# The helical patch of an actin-like ATPase and the minibinder that covers it

The most distinctive residue of this site is an arginine, long and positively charged, on a helical surface whose neighbors are largely hydrophobic. A binder has to accommodate that charge while still covering the greasy surface beside it. The target is the actin-like ATPase involved in cell morphogenesis from Aquamicrobium lusatiense, possibly a single domain of it. The structures and the effects described here are computed by a prediction model, not measured, and may not reflect real binding.

Target sequence: MMGSIVLFPPARNLRRVRAVAIEALDLDGHRSSRFIRQACRTLFLELTVAFGLPPRIARIEVQAFQDAVQAEMIRQTYCIHETGGSA

Starting binder sequence: SEEKARLRRVAEALIREVKEALREEGVPLSDEILEEIRDKFIDLLDDYVENGLSPPEVIRRFRELLESVMKSDGKGDPSAVVEVLQEFLGA

In silico complex, binder last:
């Protein structure tokens, strides 16, 4: 393991994953996809430039983050928010 | 906003790496020039995020930025500094 320097996998940063998923769900389909891509580009820059991850590793982490966002979007679509389930 | 704060942090991290790389080359830049580079780099990062620039295009624009602000030294070759960003982006 690369010295276990990065201890905080972005895909497990649930606050960030949920924030992106909630915003993506509030947009129409094309703008939703664009928003997710923009969030992933920001994350890639953070991992490589700010945290010093090799680009190859950063791309793997970004892909995992994107998958987590999409999984969270599915979860929220089928699971009404505890406070927002007024229907 | 969150995005701005994240991009500012990225820009600050890059500037620290640029400053270190230039110090190792024996060609340090003044804090005033480094701050100008940081501000313009934030704009470049914003374009990358919004428009999906390829890594080579980001590198090309960064080189142009450095050339535009490096003028006081007679050693206005940004190549060593550009290589820092190339390593980060995997370009």
């Amino acid at each position: 393991m690369m010295g276990s320097i990065v201890l905080f996998p972005p895909a497990r940063n649930l606050r960030r994953v949920r924030a992106v998923a909630i915003e993506a769900l509030d947009l129409d389909g094309h703008r939703s996809s664009r928003f997710i891509r923009q969030a992933c580009r920001t994350l890639f820059l953070e991992l490589t430039v700010a945290f010093g991850l090799p680009p190859r590793i950063a791309r793997i982490e970004v892909q995992a983050f994107q998958d987590a966002v999409q999984a969270e979007m599915i979860r929220q679509t089928y699971c009404i928010h505890e406070t927002g389930g007024s229907a | 906003s969150e995005e701005k704060a994240r991009l500012r942090r990225v820009a600050e991290a890059l500037i620290r790496e640029v400053k270190e790389a230039l110090r190792e080359e024996g060609v340090p830049l003044s804090d005033e020039i480094l701050e100008e580079i940081r501000d313009k780099f934030i704009d470049l990062l914003d374009d990358y995020v919004e428009n999906g620039l390829s890594p080579p295009e980001v590198i090309r624009r960064f080189r142009e930025l450095l050339e535009s602000v490096m003028k006081s030294d007679g050693k206005g070759d940004p190549s060593a500094v550009v290589e820092v960003l190339q390593e980060f982006l995997g370009a």

The arginine is R41 of the target. Around it lie the target's Q38, T42, L45, E46, V49 and A50, all in helices. The binder is a 91-residue minibinder that meets this patch mainly with helices 1 and 2, while F88 on helix 4 covers the target's T48 and V49. In the starting model, the binder's E3, R6, V10 and A13 line helix 1, and its L45, Y48 and V49 line helix 2. Each variant below is compared with the parent sequence, meaning the best design so far.

## Helix 1 beside T42 and L45

The first variant joins two edits, L7->F on helix 1 and D73->N on helix 3. Together they are expected to reduce affinity strongly, and the parent sequence stays as it is. In the parent, L7 lightly touches the target's T42 and L45, whereas D73 has no lasting contact with the target. The variant's complex is not predicted with confidence, so its new contacts cannot be read. The larger aromatic ring at position 7 may crowd a place that suits leucine, but the pair does not show which edit is responsible.

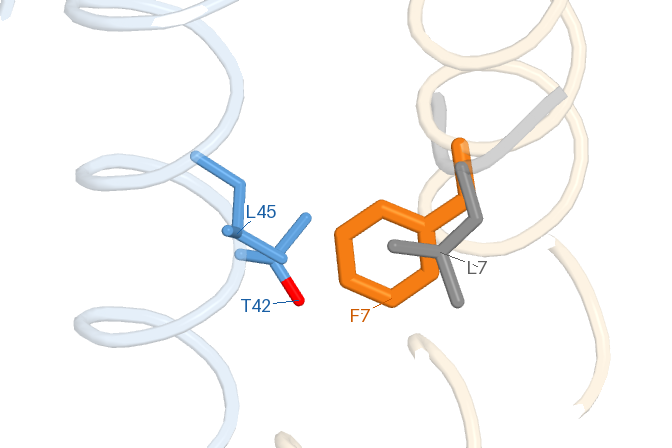
Close-up of L7->F laid onto the parent's pose, with the old side chain in gray, the new one in orange and the target's T42 and L45 in blue. Only one of the repeated predictions is pictured each time, with dashes for its possible hydrogen bonds; the description keeps to bonds found in a majority of the models.

The next variant changes two residues one helical turn apart, E3->R and L7->E. It is expected to reduce affinity by a large margin, and the parent sequence is kept. Before the edits, E3 makes a hydrogen bond to the target's T42 and lies against it, while L7 makes its light contact with T42 and L45. No trustworthy arrangement is predicted afterwards. A likely reason is that a charged glutamate suits the hydrophobic L45 poorly, though the reversal of charge at position 3 could contribute just as well.

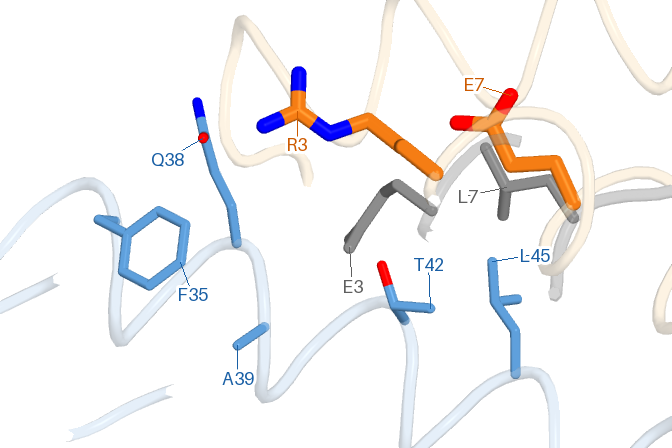
Close-up of E3->R and L7->E laid onto the parent's pose, with the target's F35, Q38, A39, T42 and L45.

## Helix 2 across R41 and L45

On helix 2, the edit L45->V shortens a hydrophobic side chain without changing its character. This variant is expected to reduce affinity strongly, so leucine remains in the parent sequence. The binder's L45 rests directly against the target's own L45, one leucine on another. With valine, the model no longer gives a dependable pose. The smaller side chain probably buries less hydrophobic surface at this meeting point.

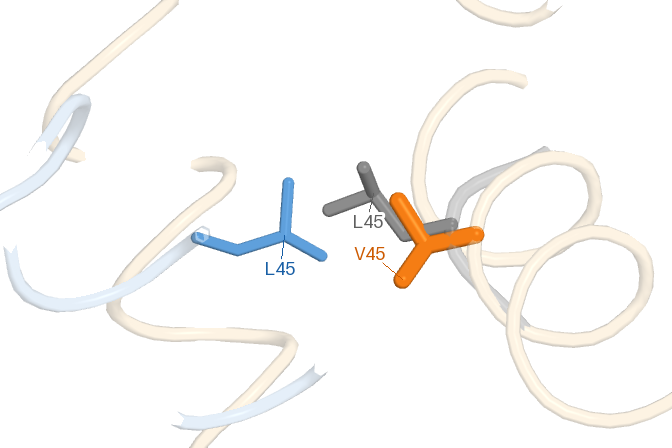
Close-up of the binder edit L45->V laid onto the parent's pose, with the target's L45.

The edit N51->D, farther along the same helix, replaces a neutral side chain with an acidic one of similar size. A reduction in affinity is expected, plain but not among the largest, and the edit is not carried forward. N51 grazes the target's R34 and R41; D51 still grazes R41 but no longer reaches R34. Charge alone would suggest a benefit from an acid near two arginines, so the prediction runs against simple expectation. The loss of one light contact is too little to explain it.

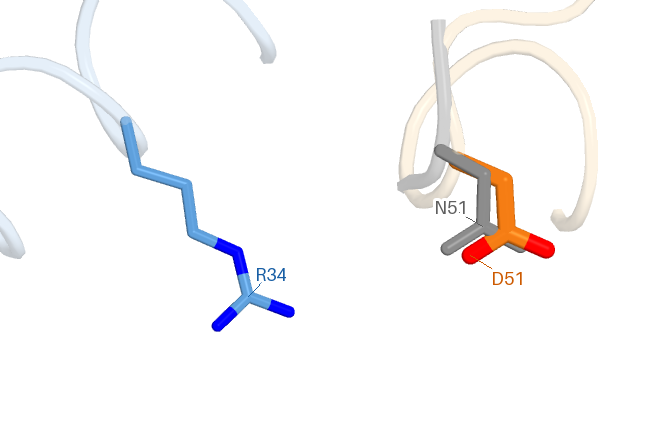
Close-up of N51->D, with the target's R34.

At the neighboring contact position, V49->F puts a large aromatic ring in place of a compact side chain. The edit is expected to reduce affinity strongly, and V49 is retained. In the parent, V49 nestles against the target's Q38, R41 and T42, and its backbone forms a hydrogen bond to R41. Once phenylalanine is introduced, the predicted complex loses its confidence and no replacement contacts can be assigned. The added bulk may not fit where valine sits close to the target.

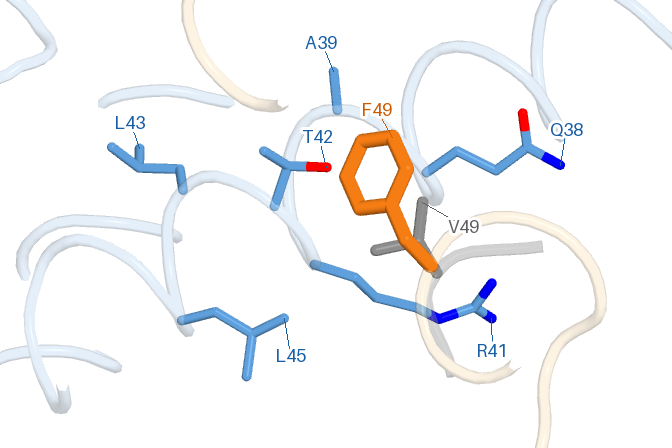
Close-up of V49->F laid onto the parent's pose, with the target's Q38, A39, R41, T42, L43 and L45.

## Helix 4 near P55, and its partners on helices 1 and 2

Two edits near the end of helix 4, E87->L and L89->A, are made together. Their combined effect is expected to be a large reduction in affinity, and neither enters the parent sequence. E87 lightly touches the target's P55. L89 reaches a little farther, brushing F44, L45, T48 and P55. The variant has no reliably predicted pose. Alanine offers less hydrophobic surface than leucine to these residues, which may matter, but the change from a charged to a greasy side chain at position 87 is tested at the same time.

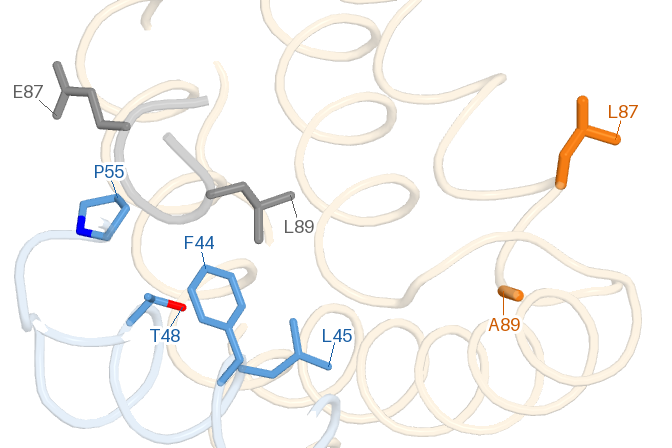
Close-up of E87->L and L89->A laid onto the parent's pose, with the target's F44, L45, T48 and P55.

Back on helix 2, Y48->N exchanges an aromatic residue for a small polar one. This is expected to reduce affinity strongly, and tyrosine stays. Y48 lies against both the target's R41 and its L45, bridging the charged and hydrophobic parts of the patch. With asparagine, the predicted binding arrangement becomes uncertain. The loss of the aromatic ring is a plausible cause, since asparagine has far less surface to offer either neighbor.

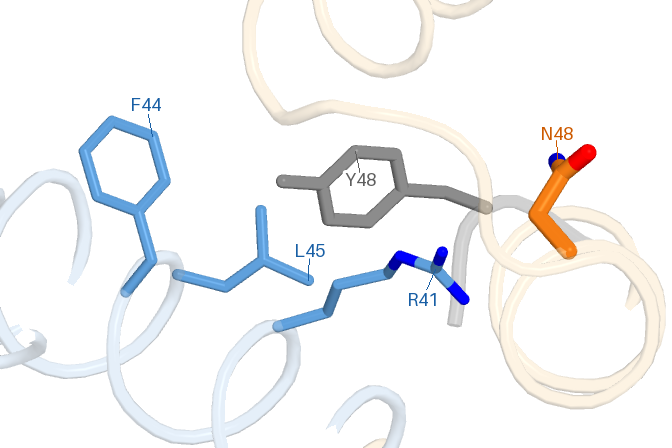
Close-up of Y48->N laid onto the parent's pose, with the target's R41, F44 and L45.

Another variant combines E3->R on helix 1 with L89->M on helix 4. Affinity is expected to fall, though by less than in the most severe cases, and the parent sequence is unchanged. E3 begins with its hydrogen bond to the target's T42, and L89 with its light touches on F44, L45, T48 and P55. Neither new side chain can be placed with confidence. Methionine keeps position 89 hydrophobic, so the switch from negative to positive charge at position 3 may be the more disruptive edit, but the pair cannot settle the matter.

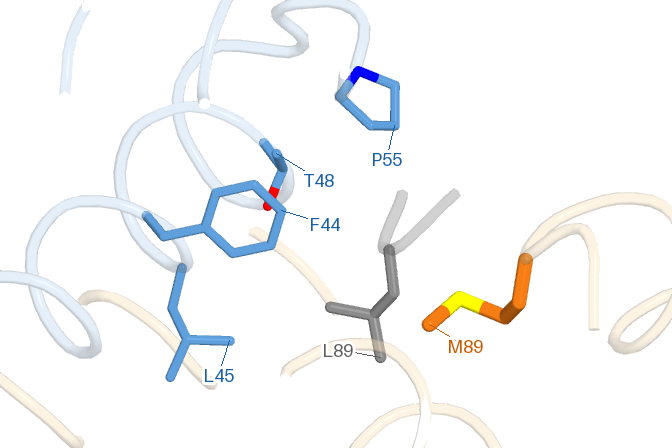
Close-up of L89->M laid onto the parent's pose, with the target's F44, L45, T48 and P55.

The edits L14->I and Y48->L then alter helices 1 and 2 together. The result is expected to reduce affinity strongly, and both original residues are kept. L14 only grazes the target's V49, while Y48 makes the broader contact with R41 and L45. The new pose is not dependable. Leucine at position 48 is hydrophobic but not aromatic, so loss of the ring remains a plausible reason, as it was for asparagine. The milder change at position 14 cannot be judged separately here.

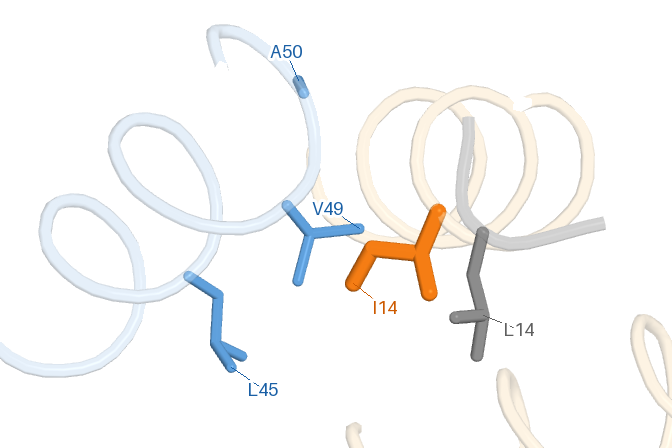
Close-up of L14->I laid onto the parent's pose, with the target's L45, V49 and A50.

## Positions without target contact on helices 4 and 2

The edit V84->I, on helix 4, enlarges a hydrophobic side chain by one carbon. It is expected to enhance affinity strongly, and I84 joins the parent sequence. Neither valine nor isoleucine has a steady contact with the target, so the interface itself does not explain the gain. The slightly larger side chain might support the binder's own packing, but this is only an inference.

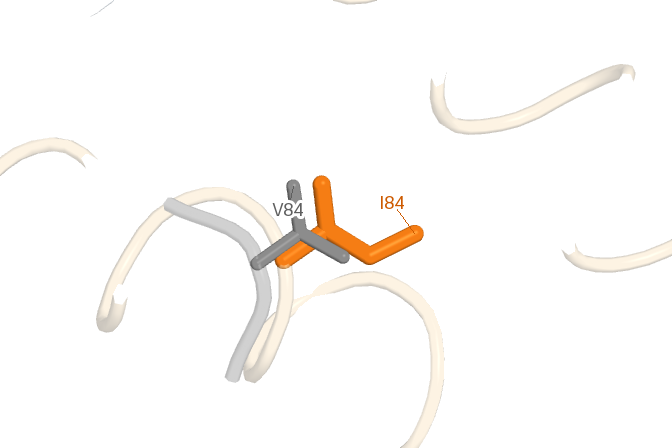
Close-up of V84->I, with no target residue close enough to be drawn.

On helix 2, D46->E lengthens an acidic side chain while preserving its charge. Affinity is expected to improve again, plainly though less dramatically, and E46 is added to the parent sequence. This binder residue, not to be confused with the target's own E46, has no steady target contact before or after the edit. The contacts therefore leave the improvement unexplained.

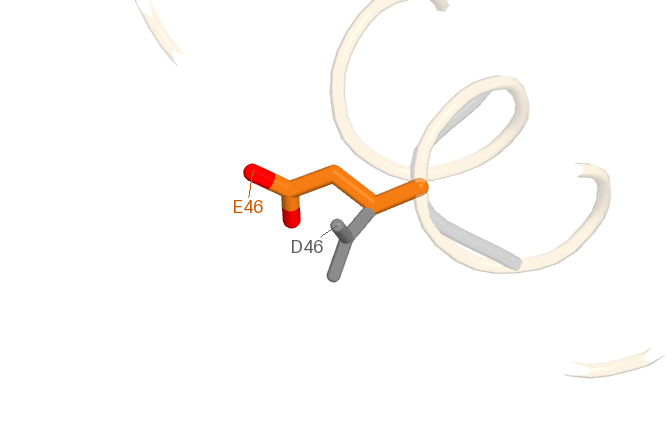
Close-up of the binder edit D46->E, with no target residue close enough to be drawn.

## Around the target's L45, E46 and V49

Position 7 returns with L7->F as a single edit on the updated parent sequence. It is expected to reduce affinity strongly, and leucine is retained. As before, L7 makes only light contact with the target's T42 and L45, and the phenylalanine version has no confidently predicted pose. Since no other edit is present, the loss can now be tied to this substitution. Excess size remains a reasonable explanation.

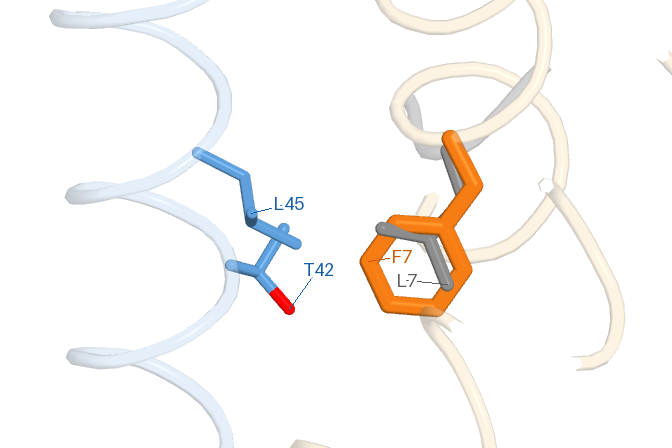
Close-up of L7->F laid onto the updated parent's pose, with the target's T42 and L45.

The binder's L45->V is also tried against the updated parent. A strong reduction in affinity is expected here too, so L45 stays. It still lies against the target's L45, and shortening it again leaves the complex without a dependable arrangement. The same inference holds: valine probably supplies too little hydrophobic surface, and the edits already carried forward do not compensate.

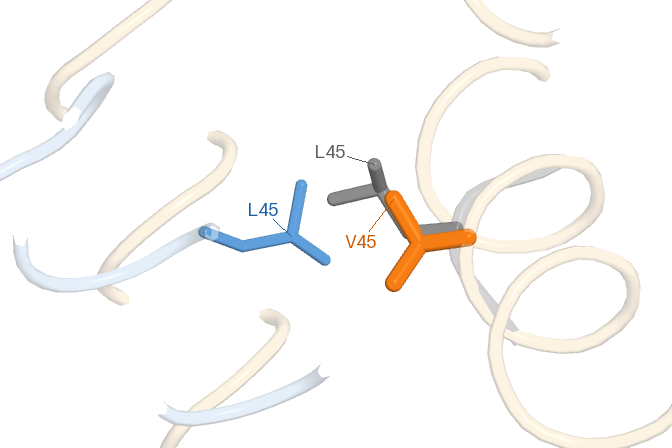
Close-up of the binder edit L45->V laid onto the updated parent's pose, with the target's L45.

On helix 1, R6->L removes a positive charge but keeps a sizeable hydrophobic side chain. The variant is expected to reduce affinity strongly and is not carried forward. In the current parent, R6 lies against the target's R16, T42 and E46 and forms a salt bridge with E46, despite the like charge of R16 nearby. No confident pose remains to show what L6 would touch. Leucine cannot form that salt bridge, which is a likely reason for the loss.

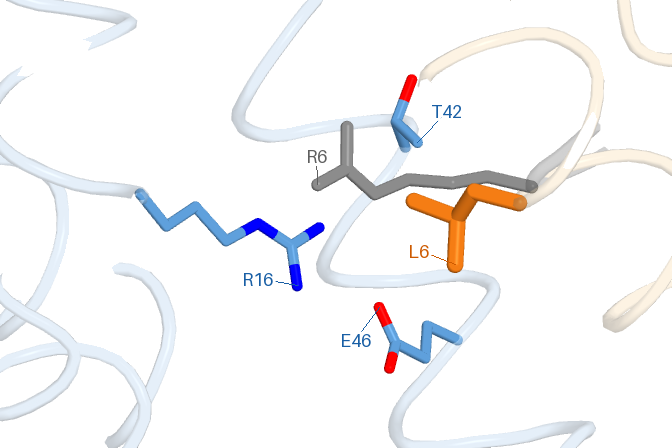
Close-up of R6->L, with the target's R16, T42 and E46.

The same arginine is replaced by a polar residue in R6->N, this time together with P55->Q on helix 3 of the binder. This pair, too, is expected to reduce affinity by a large margin, and the parent sequence keeps both original residues. R6 starts with its salt bridge to the target's E46, while the binder's P55 lightly touches the target's R59. The edited complex is not predicted reliably. Asparagine is polar but uncharged, so loss of the salt bridge may again be important, although the change at P55 could also play a part.

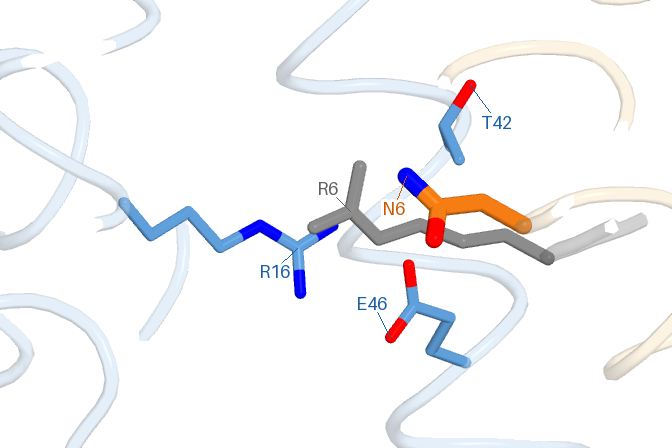
Close-up of R6->N, with the target's R16, T42 and E46.

Two further edits, L14->F on helix 1 and E50->V on helix 2, are introduced together. They are expected to enhance affinity, and both enter the parent sequence. L14 only grazes the target's V49, whereas F14 settles firmly against it. At position 50, both glutamate and valine make no more than light contact with Q38 and R41. The larger aromatic surface at position 14 is the clearest visible gain, but the two edits are not separated, so the improvement belongs to the pair.

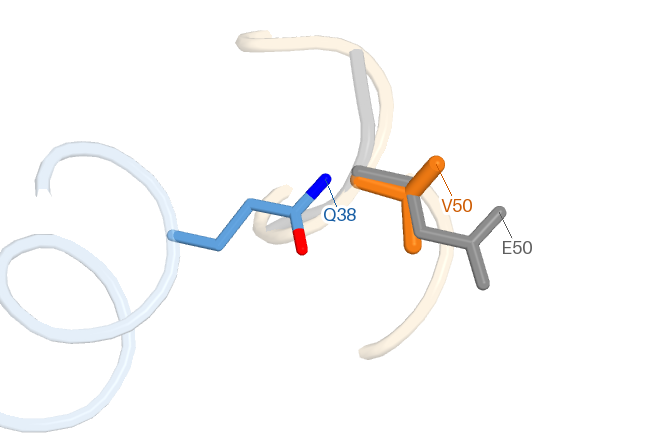
Close-up of E50->V, with the target's Q38.

With these changes in place, L7->F is made once more. It is expected to reduce affinity strongly, and L7 is kept. This time the contacts can be followed: F7 rests more firmly against the target's L45 than leucine does. Elsewhere, the backbone of V49 gives up its hydrogen bond to R41, the backbone of L53 gains one to the same arginine, and F88 no longer lies against T48. The bulkier ring may gain its local contact at the cost of a shift in the surrounding interface.

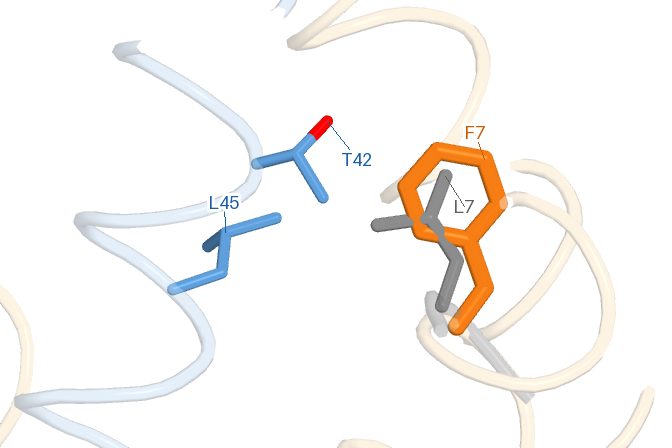
Close-up of L7->F in the further updated parent, with the target's T42 and L45.

The best design overall is therefore the parent that carries V84->I, D46->E, L14->F and E50->V. Compared with the starting sequence, it is expected to enhance affinity strongly, and its predicted interface is confident. It retains the main contacts of helices 1, 2 and 4 and adds the firmer contact between F14 and the target's V49.

Final binder sequence: SEEKARLRRVAEAFIREVKEALREEGVPLSDEILEEIRDKFIDLLEDYVVNGLSPPEVIRRFRELLESVMKSDGKGDPSAVVEILQEFLGA

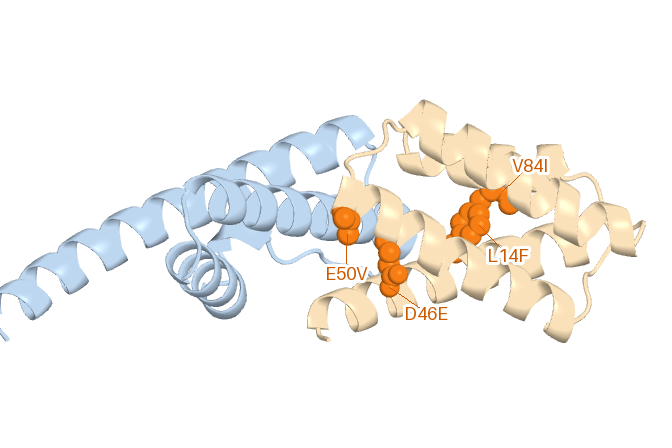
The whole final complex, with the target in pale blue, the binder in pale orange and the side chains that differ from the start shown as orange spheres.

## What this target wants from a binder

The predictions favor a binder that keeps hydrophobic side chains of the right size over the target's L45 and V49. The binder's L45 should remain leucine, since valine is strongly disfavored in both backgrounds tried. Position 7 also favors leucine: phenylalanine fails on its own even when it gains contact with L45, and the pair containing glutamate is disfavored as well. At position 14, phenylalanine looks promising against V49, but its benefit has not been separated from that of E50->V.

Around R41, the predictions favor an aromatic residue at position 48 and a compact one at position 49. Asparagine at 48 is strongly disfavored, as is the pair containing leucine there, and phenylalanine at 49 appears too large. An extra acid near R41 is not automatically useful, because N51->D is expected to weaken binding.

At the charged edge, R6 is best kept as a positive partner for the target's E46. Its loss is strongly disfavored when leucine replaces it, and the pair containing asparagine points the same way. Glutamate at position 3, with its hydrogen bond to T42, also seems worth keeping, although arginine there has been tried only alongside other edits. The same caution applies to L89 on helix 4, where both replacements come in disfavored pairs.

Finally, positions without target contact deserve attention. Isoleucine at 84 and glutamate at 46 are both favored as single edits, though the interface does not show why. More contact is not a sufficient guide either: L7->F strengthens one contact while the prediction for the whole complex worsens.